# Side-chain swaps in a nanobody against a response regulatory domain

The site posed a mixed chemical problem: a binder had to cover nonpolar side chains on a loop and a helix, satisfy exposed backbone along a strand edge, and accommodate acidic residues nearby. The target was a response regulatory domain-containing protein from Chloroflexota. Every structure here was predicted, and every binding outcome was computed from those structures rather than measured.

Target sequence: MTSQLNVLIVDDDPLIREMMIDILEFEGYRLRTARNGEEALQVLLGEERYVVFLDLMMPVMDGSTLCRRLAAQPELRRRHRIILMSAMDRLAGASPLQADGLMPKPFSVEDVLQALAPFHSLSP

Starting nanobody: QVQLQESGGGLVQAGGSLRLSCAASGTIGSIDAMGWYRQAPGKERELVASILSDGDTNYADSVKGRFTISRDNAKNTVYLQMNSLKPEDTAVYYCAVYVRTPGRVILYKEYWGQGTQVTVSS

Here is the predicted structure of the unmutated complex.
């Protein structure tokens, strides 16, 4: 259990956050959570690099708005990797300029692990 | 593995035109987006124009009305027609291609060209 990859889970549904925590802590990842885009932005403005699982539909600041805010700060955007989470039909309009990956809801443990696999070789 | 070959850069007088091309080759999956970025000395790399697989385009404000992006999906090639060039357009221009992985979870791999110099003299 030695992965140093930081993961941020951004979803207003506490059941999704709890399920993601269970999967990712078992696998040894360092985790933070956020309930909306504003909370997420505060974490992402820090100095750590994150792989972000980002729900599109949230109150206060939704996932699309967070992506636009990050895109306006190119150095900040490049520090992080963003995996959008949403129902399959809402993901159809997403683009690679917006996010680094797409994970449909509902998702399995294998889906989460596949989403993270390419990033294990990234430097923090 | 995807290799990108840019061409079409060079030296041009202000008010002139250039057309950049970027051809992708190698082991290519589905290309969801192609685009052009530029980087002037001492500045951050910036998006100039992008085009999605469905034809949707996006442009930086500084180039709208002067530059046109297009793609030929059969050749996996993206073009940038640059008209009414200004000295401010002087930069190294980079082609970028975004390839999706197959499967339920989609992950984008980005590939970059080596860059081609565009120099606009006054």
């Amino acid at each position: 259990m030695t992965s140093q990859l930081n993961v941020l889970i951004v979803d207003d549904d506490p059941l999704i956050r709890e399920m993601m925590i269970d999967i990712l802590e078992f696998e040894g990842y360092r985790l933070r959570t956020a309930r909306n885009g504003e909370e997420a932005l505060q974490v992402l403005l820090g100095e750590e690099r994150y792989v972000v699982f980002l729900d599109l539909m949230m109150p206060v600041m939704d996932g699309s708005t967070l992506c636009r805010r990050l895109a306006a700060q190119p150095e900040l955007r490049r520090r992080h990797r963003i995996i959008l989470m949403s129902a399959m039909d809402r993901l159809a309009g997403a683009s690679p300029l917006q996010a680094d990956g797409l994970m449909p809801k509902p998702f399995s443990v294998e889906d989460v692990l596949q989403a993270l696999a390419p990033f294990h070789s990234l430097s923090p | 593995q995807v290799q990108l070959q840019e061409s079409g850069g060079g030296l041009v007088q202000a008010g002139g035109s250039l057309r950049l091309s970027c051809a992708a080759s190698g082991t290519i999956g589905s290309i969801d987006a192609m685009g052009w970025y530029r980087q002037a000395p001492g500045k951050e790399r910036e998006l100039v124009a992008s085009i999605l697989s469905d034809g949707d385009t996006n442009y930086a404000d500084s180039v709208k009305g002067r530059f046109t992006i297009s793609r030929d999906n059969a050749k996996n090639t993206v073009y940038l027609q640059m008209n009414s060039l200004k000295p401010e357009d002087t930069a190294v221009y980079y082609c970028a291609v975004y390839v999706r992985t197959p499967g339920r979870v989609i992950l984008y791999k980005e590939y970059w060209g080596q860059g081609t110099q565009v120099t606009v003299s006054s």

Numbering runs sequentially along each chain, not by an antibody scheme. At the start, the binder's CDR3 loop made backbone hydrogen bonds to target Asp100 and Leu102, while CDR1 rested against target Pro96. Each trial swapped two binder residues and was compared with the baseline, the best design up to that point.

1. Arg104 to Gln and Tyr108 to Arg. Arg104 had formed a salt bridge with target Asp111, and Tyr108 had lain against target Pro96 and Leu102. The baseline was predicted to remain by far the better binder. No reliable pose emerged. Losing the ion pair and putting a charge on nonpolar surface could both have contributed.

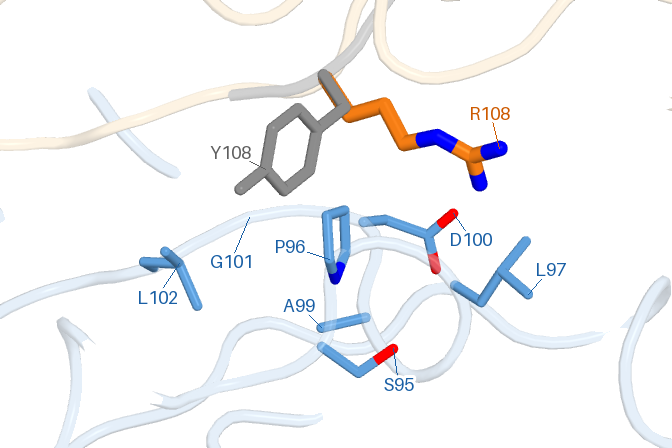
Tyr108 to Arg near target Pro96 and Leu102, with the old side chain gray, the new one orange and target residues blue. Dashes in these pictures mark polar contacts in a single prediction; the discussion ignores those that don't recur across predictions.

2. Ser50 to Thr and Tyr108 to Trp. Ser50 had only grazed target Leu97, while Tyr108 had covered target Pro96 and Leu102. The predicted call was enhanced binding, and both swaps entered the baseline. Thr50 settled against target Leu97. Trp108 kept the backbone bond to target Asp100 and spread over Ser95, Pro96 and Ala99 through Leu102. The broader ring probably filled this surface better, though the threonine may also have helped.

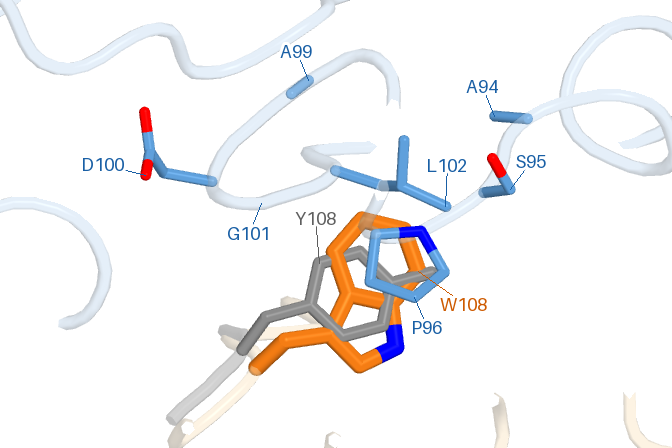
Tyr108 to Trp among target Ser95, Pro96, Ala99 and Leu102.

3. Tyr98 to Phe and Trp108 to Val. Tyr98 had touched target Pro96 and Leu97, and Trp108 had spanned the target's loop and strand. The modelled result was a large loss of binding. Val108 met only target Asp100, Phe98 met only target Leu97, and neighboring contacts shifted. Valine was probably too small to replace the indole ring.

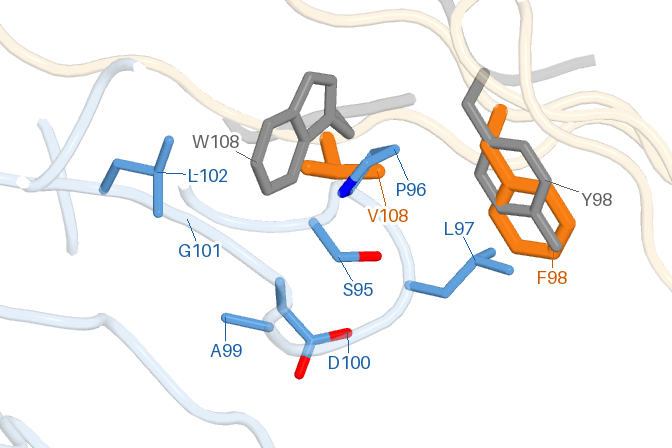
Trp108 to Val and Tyr98 to Phe beside target Pro96, Leu97 and Asp100.

4. Ile106 to Gly and Leu107 to Pro. Ile106 had paired its backbone with target Leu102, and Leu107 had leaned on target Ala115, Pro118 and Phe119. The prediction was severe impairment, with no dependable pose. Flexible glycine next to proline, which lacks a backbone NH, probably disfavored strand pairing.

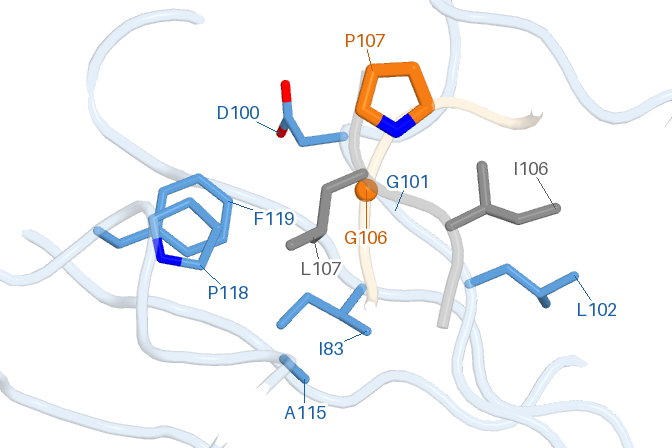
Ile106 to Gly and Leu107 to Pro near target Leu102, Ala115 and Phe119.

5. Ile106 to Gln and Leu107 to Pro. The old residues had contacted the target's strand and helix, respectively. Predicted affinity sank far below the baseline, and the binder could not be placed with confidence. Having a side chain at 106 brought no rescue, which cast suspicion on the shared proline without isolating it.

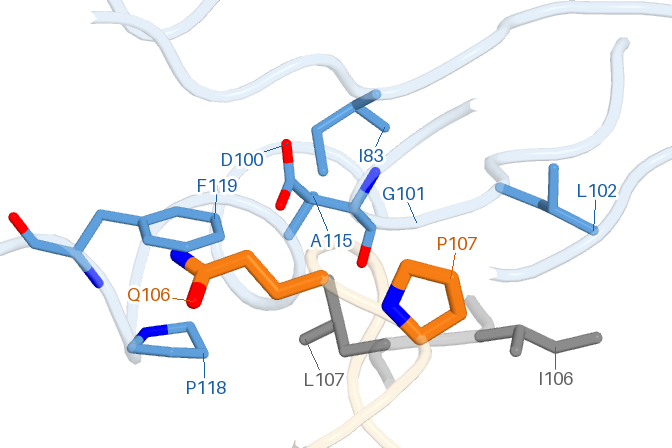
Ile106 to Gln and Leu107 to Pro, laid onto the earlier design's pose, near target Leu102 and Phe119.

6. Asp32 to Gln and Leu107 to Val. Asp32 had touched target Pro96, and Leu107 had reached target Ala115, Pro118 and Phe119. The variant was expected to bind much worse. Gln32 found no stable partner, and Val107 lost target Ala115. The shorter side chain may have underfilled that hydrophobic patch.

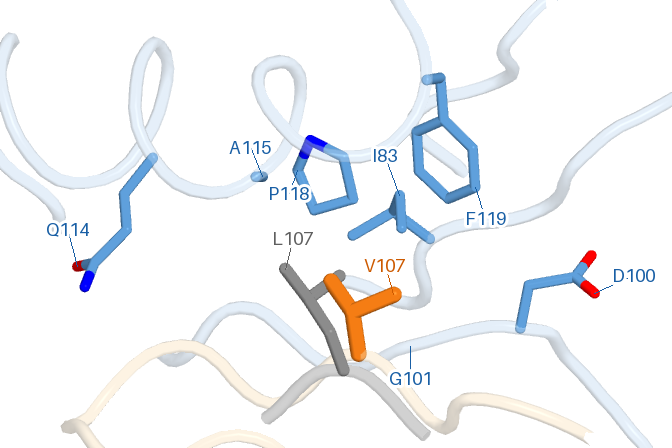
Leu107 to Val facing target Ala115, Pro118 and Phe119.

7. Thr50 to Tyr and Leu52 to Ile. Thr50 had rested on target Leu97, and Leu52 had brushed target Ser95. The variant was predicted to roughly match the baseline, which was retained. Tyr50 still met target Leu97, while Ile52 made no lasting contact. This edge of the interface seemed to tolerate extra bulk at 50 without rewarding it.

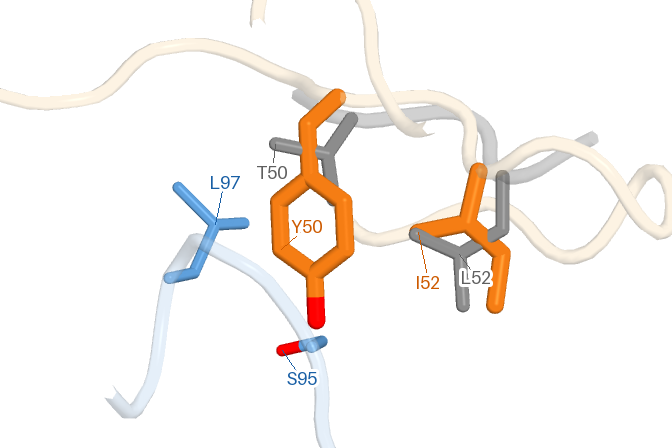
Thr50 to Tyr and Leu52 to Ile beside target Ser95 and Leu97.

8. Asp32 to Asn and Ile106 to Tyr. Asp32 had adjoined target Pro96, and Ile106 had lain along target Leu102. The predicted call was sharply reduced binding. Without a trustworthy pose the cause stayed uncertain, although a bulky ring may have disturbed the backbone pairing.

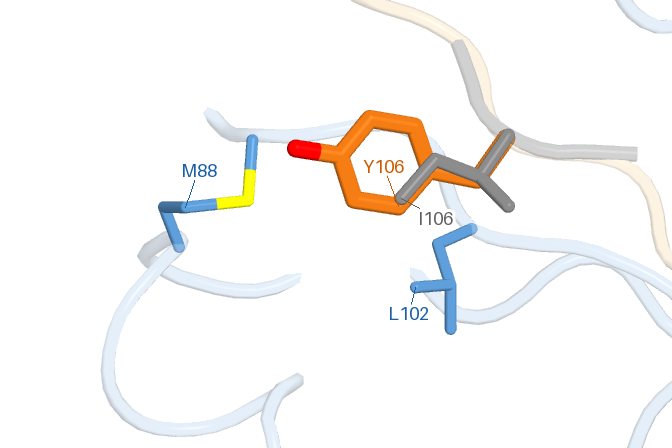
Ile106 to Tyr near target Met88 and Leu102.

9. Tyr98 to His and Leu107 to Ile. Tyr98 had contacted target Pro96 and Leu97, and Leu107 had sat on the target's helix. The modelled result was improved binding, and both swaps were carried forward. Ile107 kept the helix contacts and added target Ile83. His98 held only target Pro96, while binder Leu52 picked up target Leu97. Isoleucine's branching possibly fitted the hydrophobic patch better, but the two effects were not separated.

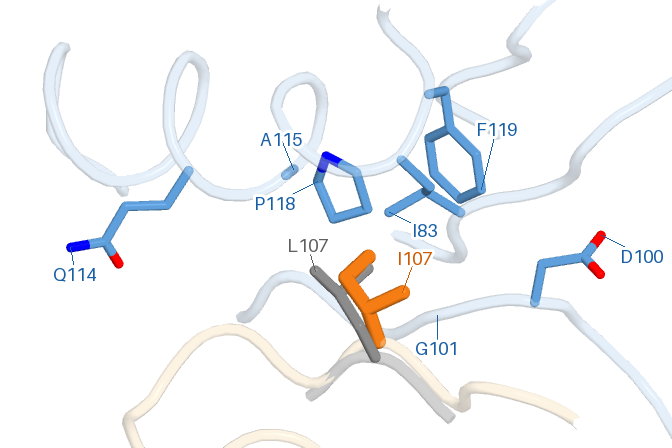
Leu107 to Ile among target Ile83, Ala115, Pro118 and Phe119.

10. Val105 to Ile and Ile106 to Leu. Val105 had touched target Asp111 and Ala115, and Ile106 had paired with target Leu102. The prediction pointed to impairment. Ile105 added target Met103 and Leu106 preserved the pairing, so the contacts did not explain the decline. Leucine's weaker preference for an extended backbone was one possibility.

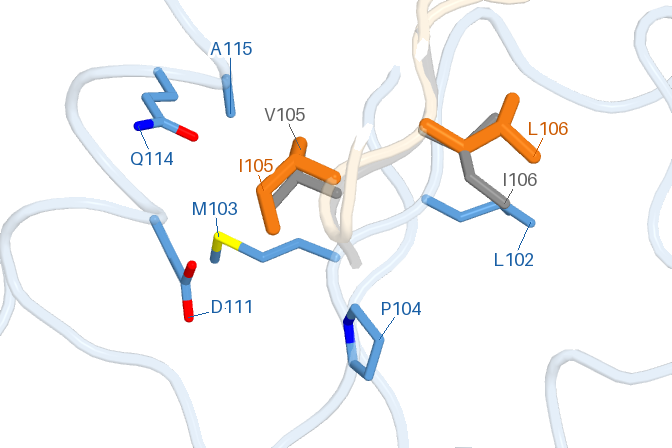
Val105 to Ile and Ile106 to Leu near target Leu102, Met103 and Asp111.

11. Val105 to Ile and Ile107 to Gly. Val105 had met target Asp111 and Ala115, and Ile107 had nestled among target Ile83, Ala115, Pro118 and Phe119. Computed affinity fell far below the baseline, and no convincing pose was found. Glycine presumably left the hydrophobic patch bare and loosened CDR3.

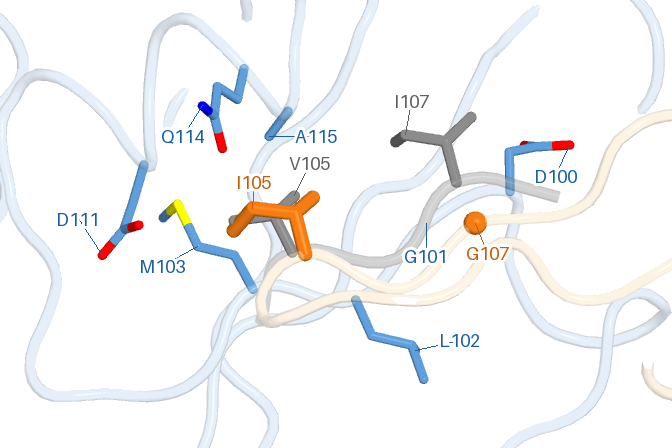
Val105 to Ile and Ile107 to Gly near target Gly101, Met103 and Ala115.

12. Ala33 to Met and Ile106 to Val. Ala33 had touched target Pro96, and Ile106 target Leu102. The variant was predicted to bind better and became the baseline. Val106 maintained the strand pairing, and Met33 reached both Pro96 and Leu97 of the target. Binder Asn58 replaced Thr50 and Leu52 against target Leu97, and binder Asp32 left target Pro96. Methionine's nonpolar reach plausibly helped, while valine preserved the beta-branching that suits a strand.

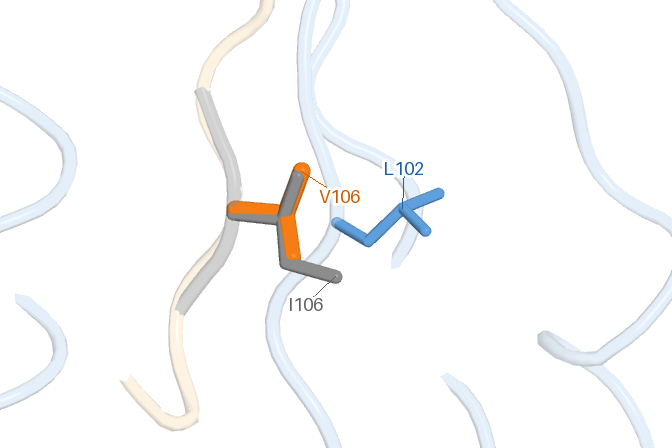
Ile106 to Val beside target Leu102.

13. Met33 to Lys and Trp108 to His. Both old residues had covered target Pro96, with Trp108 extending to the target's strand. The baseline was predicted to be much the stronger binder, and the variant had no settled pose. A charge and a smaller, more polar ring probably suited this largely nonpolar surface poorly.

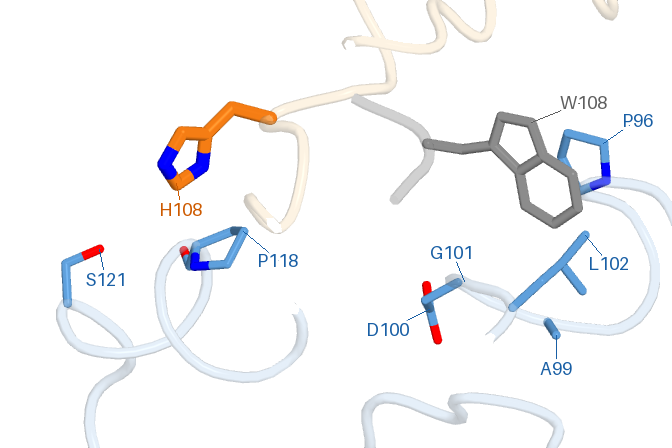
Trp108 to His, laid onto the earlier design's pose, near target Pro96, Asp100 and Leu102.

14. Val105 to Asn and Val106 to Met. Val105 had contacted target Asp111 and Ala115, and Val106 target Leu102. The computed call was greatly reduced binding, with no reliable placement. Removing consecutive beta-branched residues may have destabilized the extended shape of CDR3.

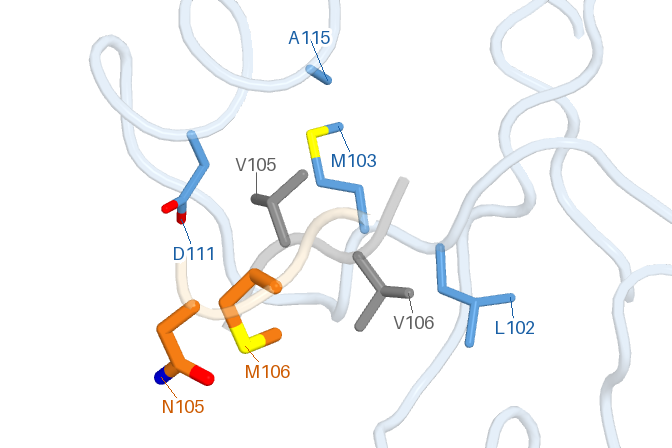
Val105 to Asn and Val106 to Met, laid onto the earlier design's pose, near target Leu102, Asp111 and Ala115.

15. Val105 to Ile and Trp108 to Met. Val105 had sat against the target's helix, and Trp108 across its loop and strand. The modelled result was a heavy loss of binding. Ile105 gained target Met103 and Gln114, but Met108 lost target Ser95, Pro96 and Gly101, and binder Met33 also slipped off target Pro96. A flexible chain apparently could not stand in for a broad, flat ring.

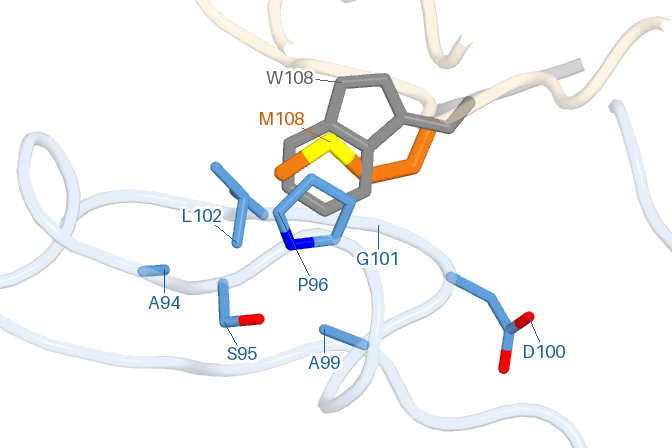
Trp108 to Met among target Ser95, Pro96, Asp100 and Leu102.

16. Met33 to Val and Ile107 to Leu. Met33 had covered target Pro96 and Leu97, and Ile107 had bridged target Ile83 and the helix. Marked impairment was predicted. Leu107 lost target Ile83, while Val33 and binder Asn58 both lost target Leu97. Thinner packing on two patches was the likely cause.

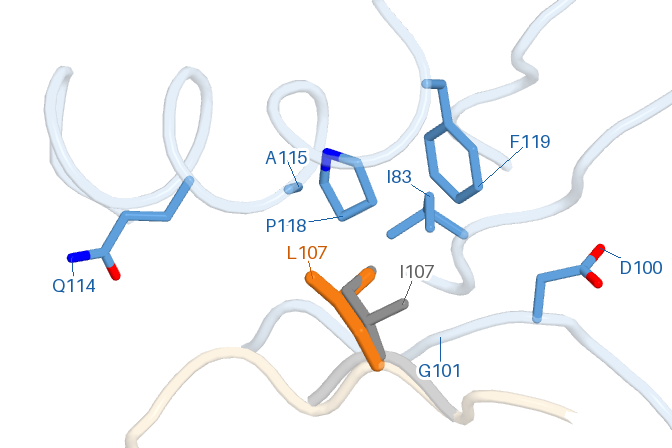
Ile107 to Leu facing target Ile83, Ala115 and Phe119.

17. Asn58 to Met and Ile107 to Trp. Asn58 had touched target Leu97, and Ile107 had occupied the patch around target Ile83 and Phe119. Predicted affinity dropped below the baseline. Met58 retained target Leu97, but Trp107 met only target Asp100 and Pro118, suggesting that the ring was too large to sit where isoleucine had.

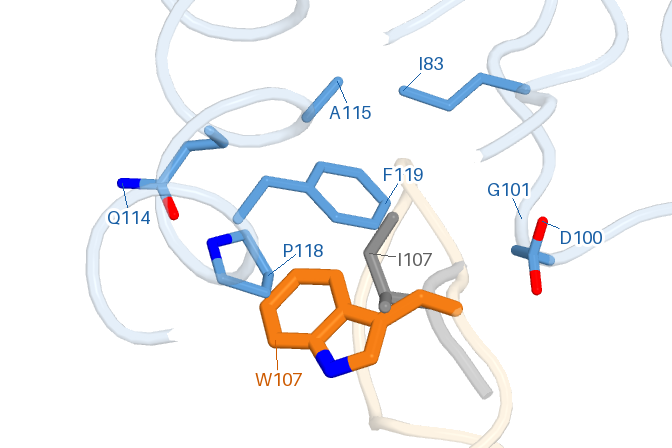
Ile107 to Trp near target Ile83, Asp100 and Pro118.

18. Leu52 to Tyr and Val106 to Leu. Leu52 had rested on target Ser95, and Val106 had paired with target Leu102. The variant was expected to bind far worse, and its pose was unresolved. Lost beta-branching at 106 or crowding by the tyrosine could have been responsible.

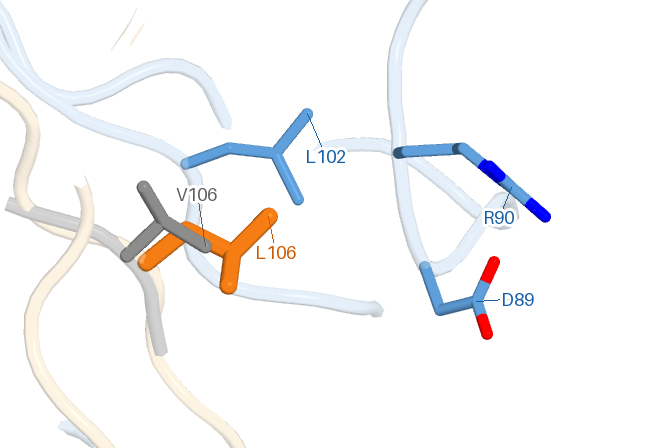
Val106 to Leu near target Asp89, Arg90 and Leu102.

The best design came from trial 12. It carried Ala33 to Met, Ser50 to Thr, Tyr98 to His, Ile106 to Val, Leu107 to Ile and Tyr108 to Trp. Its interface was modelled with confidence, and it was predicted to bind far better than the starting nanobody.

Final sequence: QVQLQESGGGLVQAGGSLRLSCAASGTIGSIDMMGWYRQAPGKERELVATILSDGDTNYADSVKGRFTISRDNAKNTVYLQMNSLKPEDTAVYYCAVHVRTPGRVVIWKEYWGQGTQVTVSS

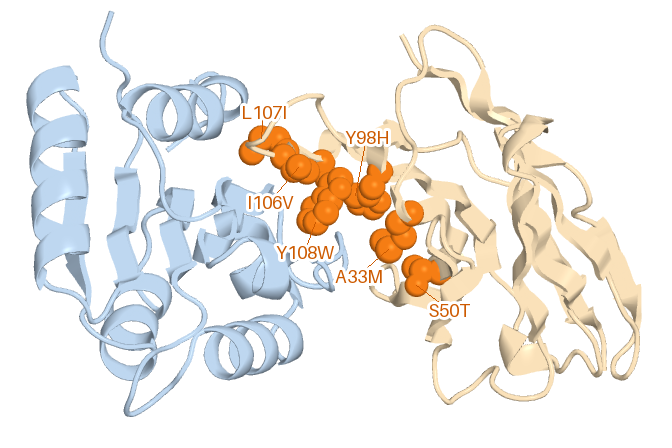
The whole final complex, with the target pale blue, the binder pale orange and side chains that differ from the start as orange spheres.

Because the swaps came in pairs, preferences at single positions remained inferences. The predictions favored an interface carried by binder residues 104 to 108. Arg104 supplied a positive charge for target Asp111, and Val105 a compact contact with the helix. Position 106 did best with beta-branched valine or isoleucine, its backbone paired with target Leu102. Position 107 favored isoleucine against target Ile83, Ala115, Pro118 and Phe119, and position 108 favored tryptophan's broad ring between target Pro96 and Leu102. Outside CDR3, a long nonpolar side chain at 33 appeared to suit target Pro96 and Leu97.

The predictions disfavored designs with glycine or proline in the pairing segment, side chains lacking beta-branching at 106, smaller or much larger ones at 107, smaller or charged ones at 108, or lysine at 33. Extra contacts alone were a poor guide: isoleucine at 105 could touch more of the target, yet every variant carrying it was predicted to bind worse.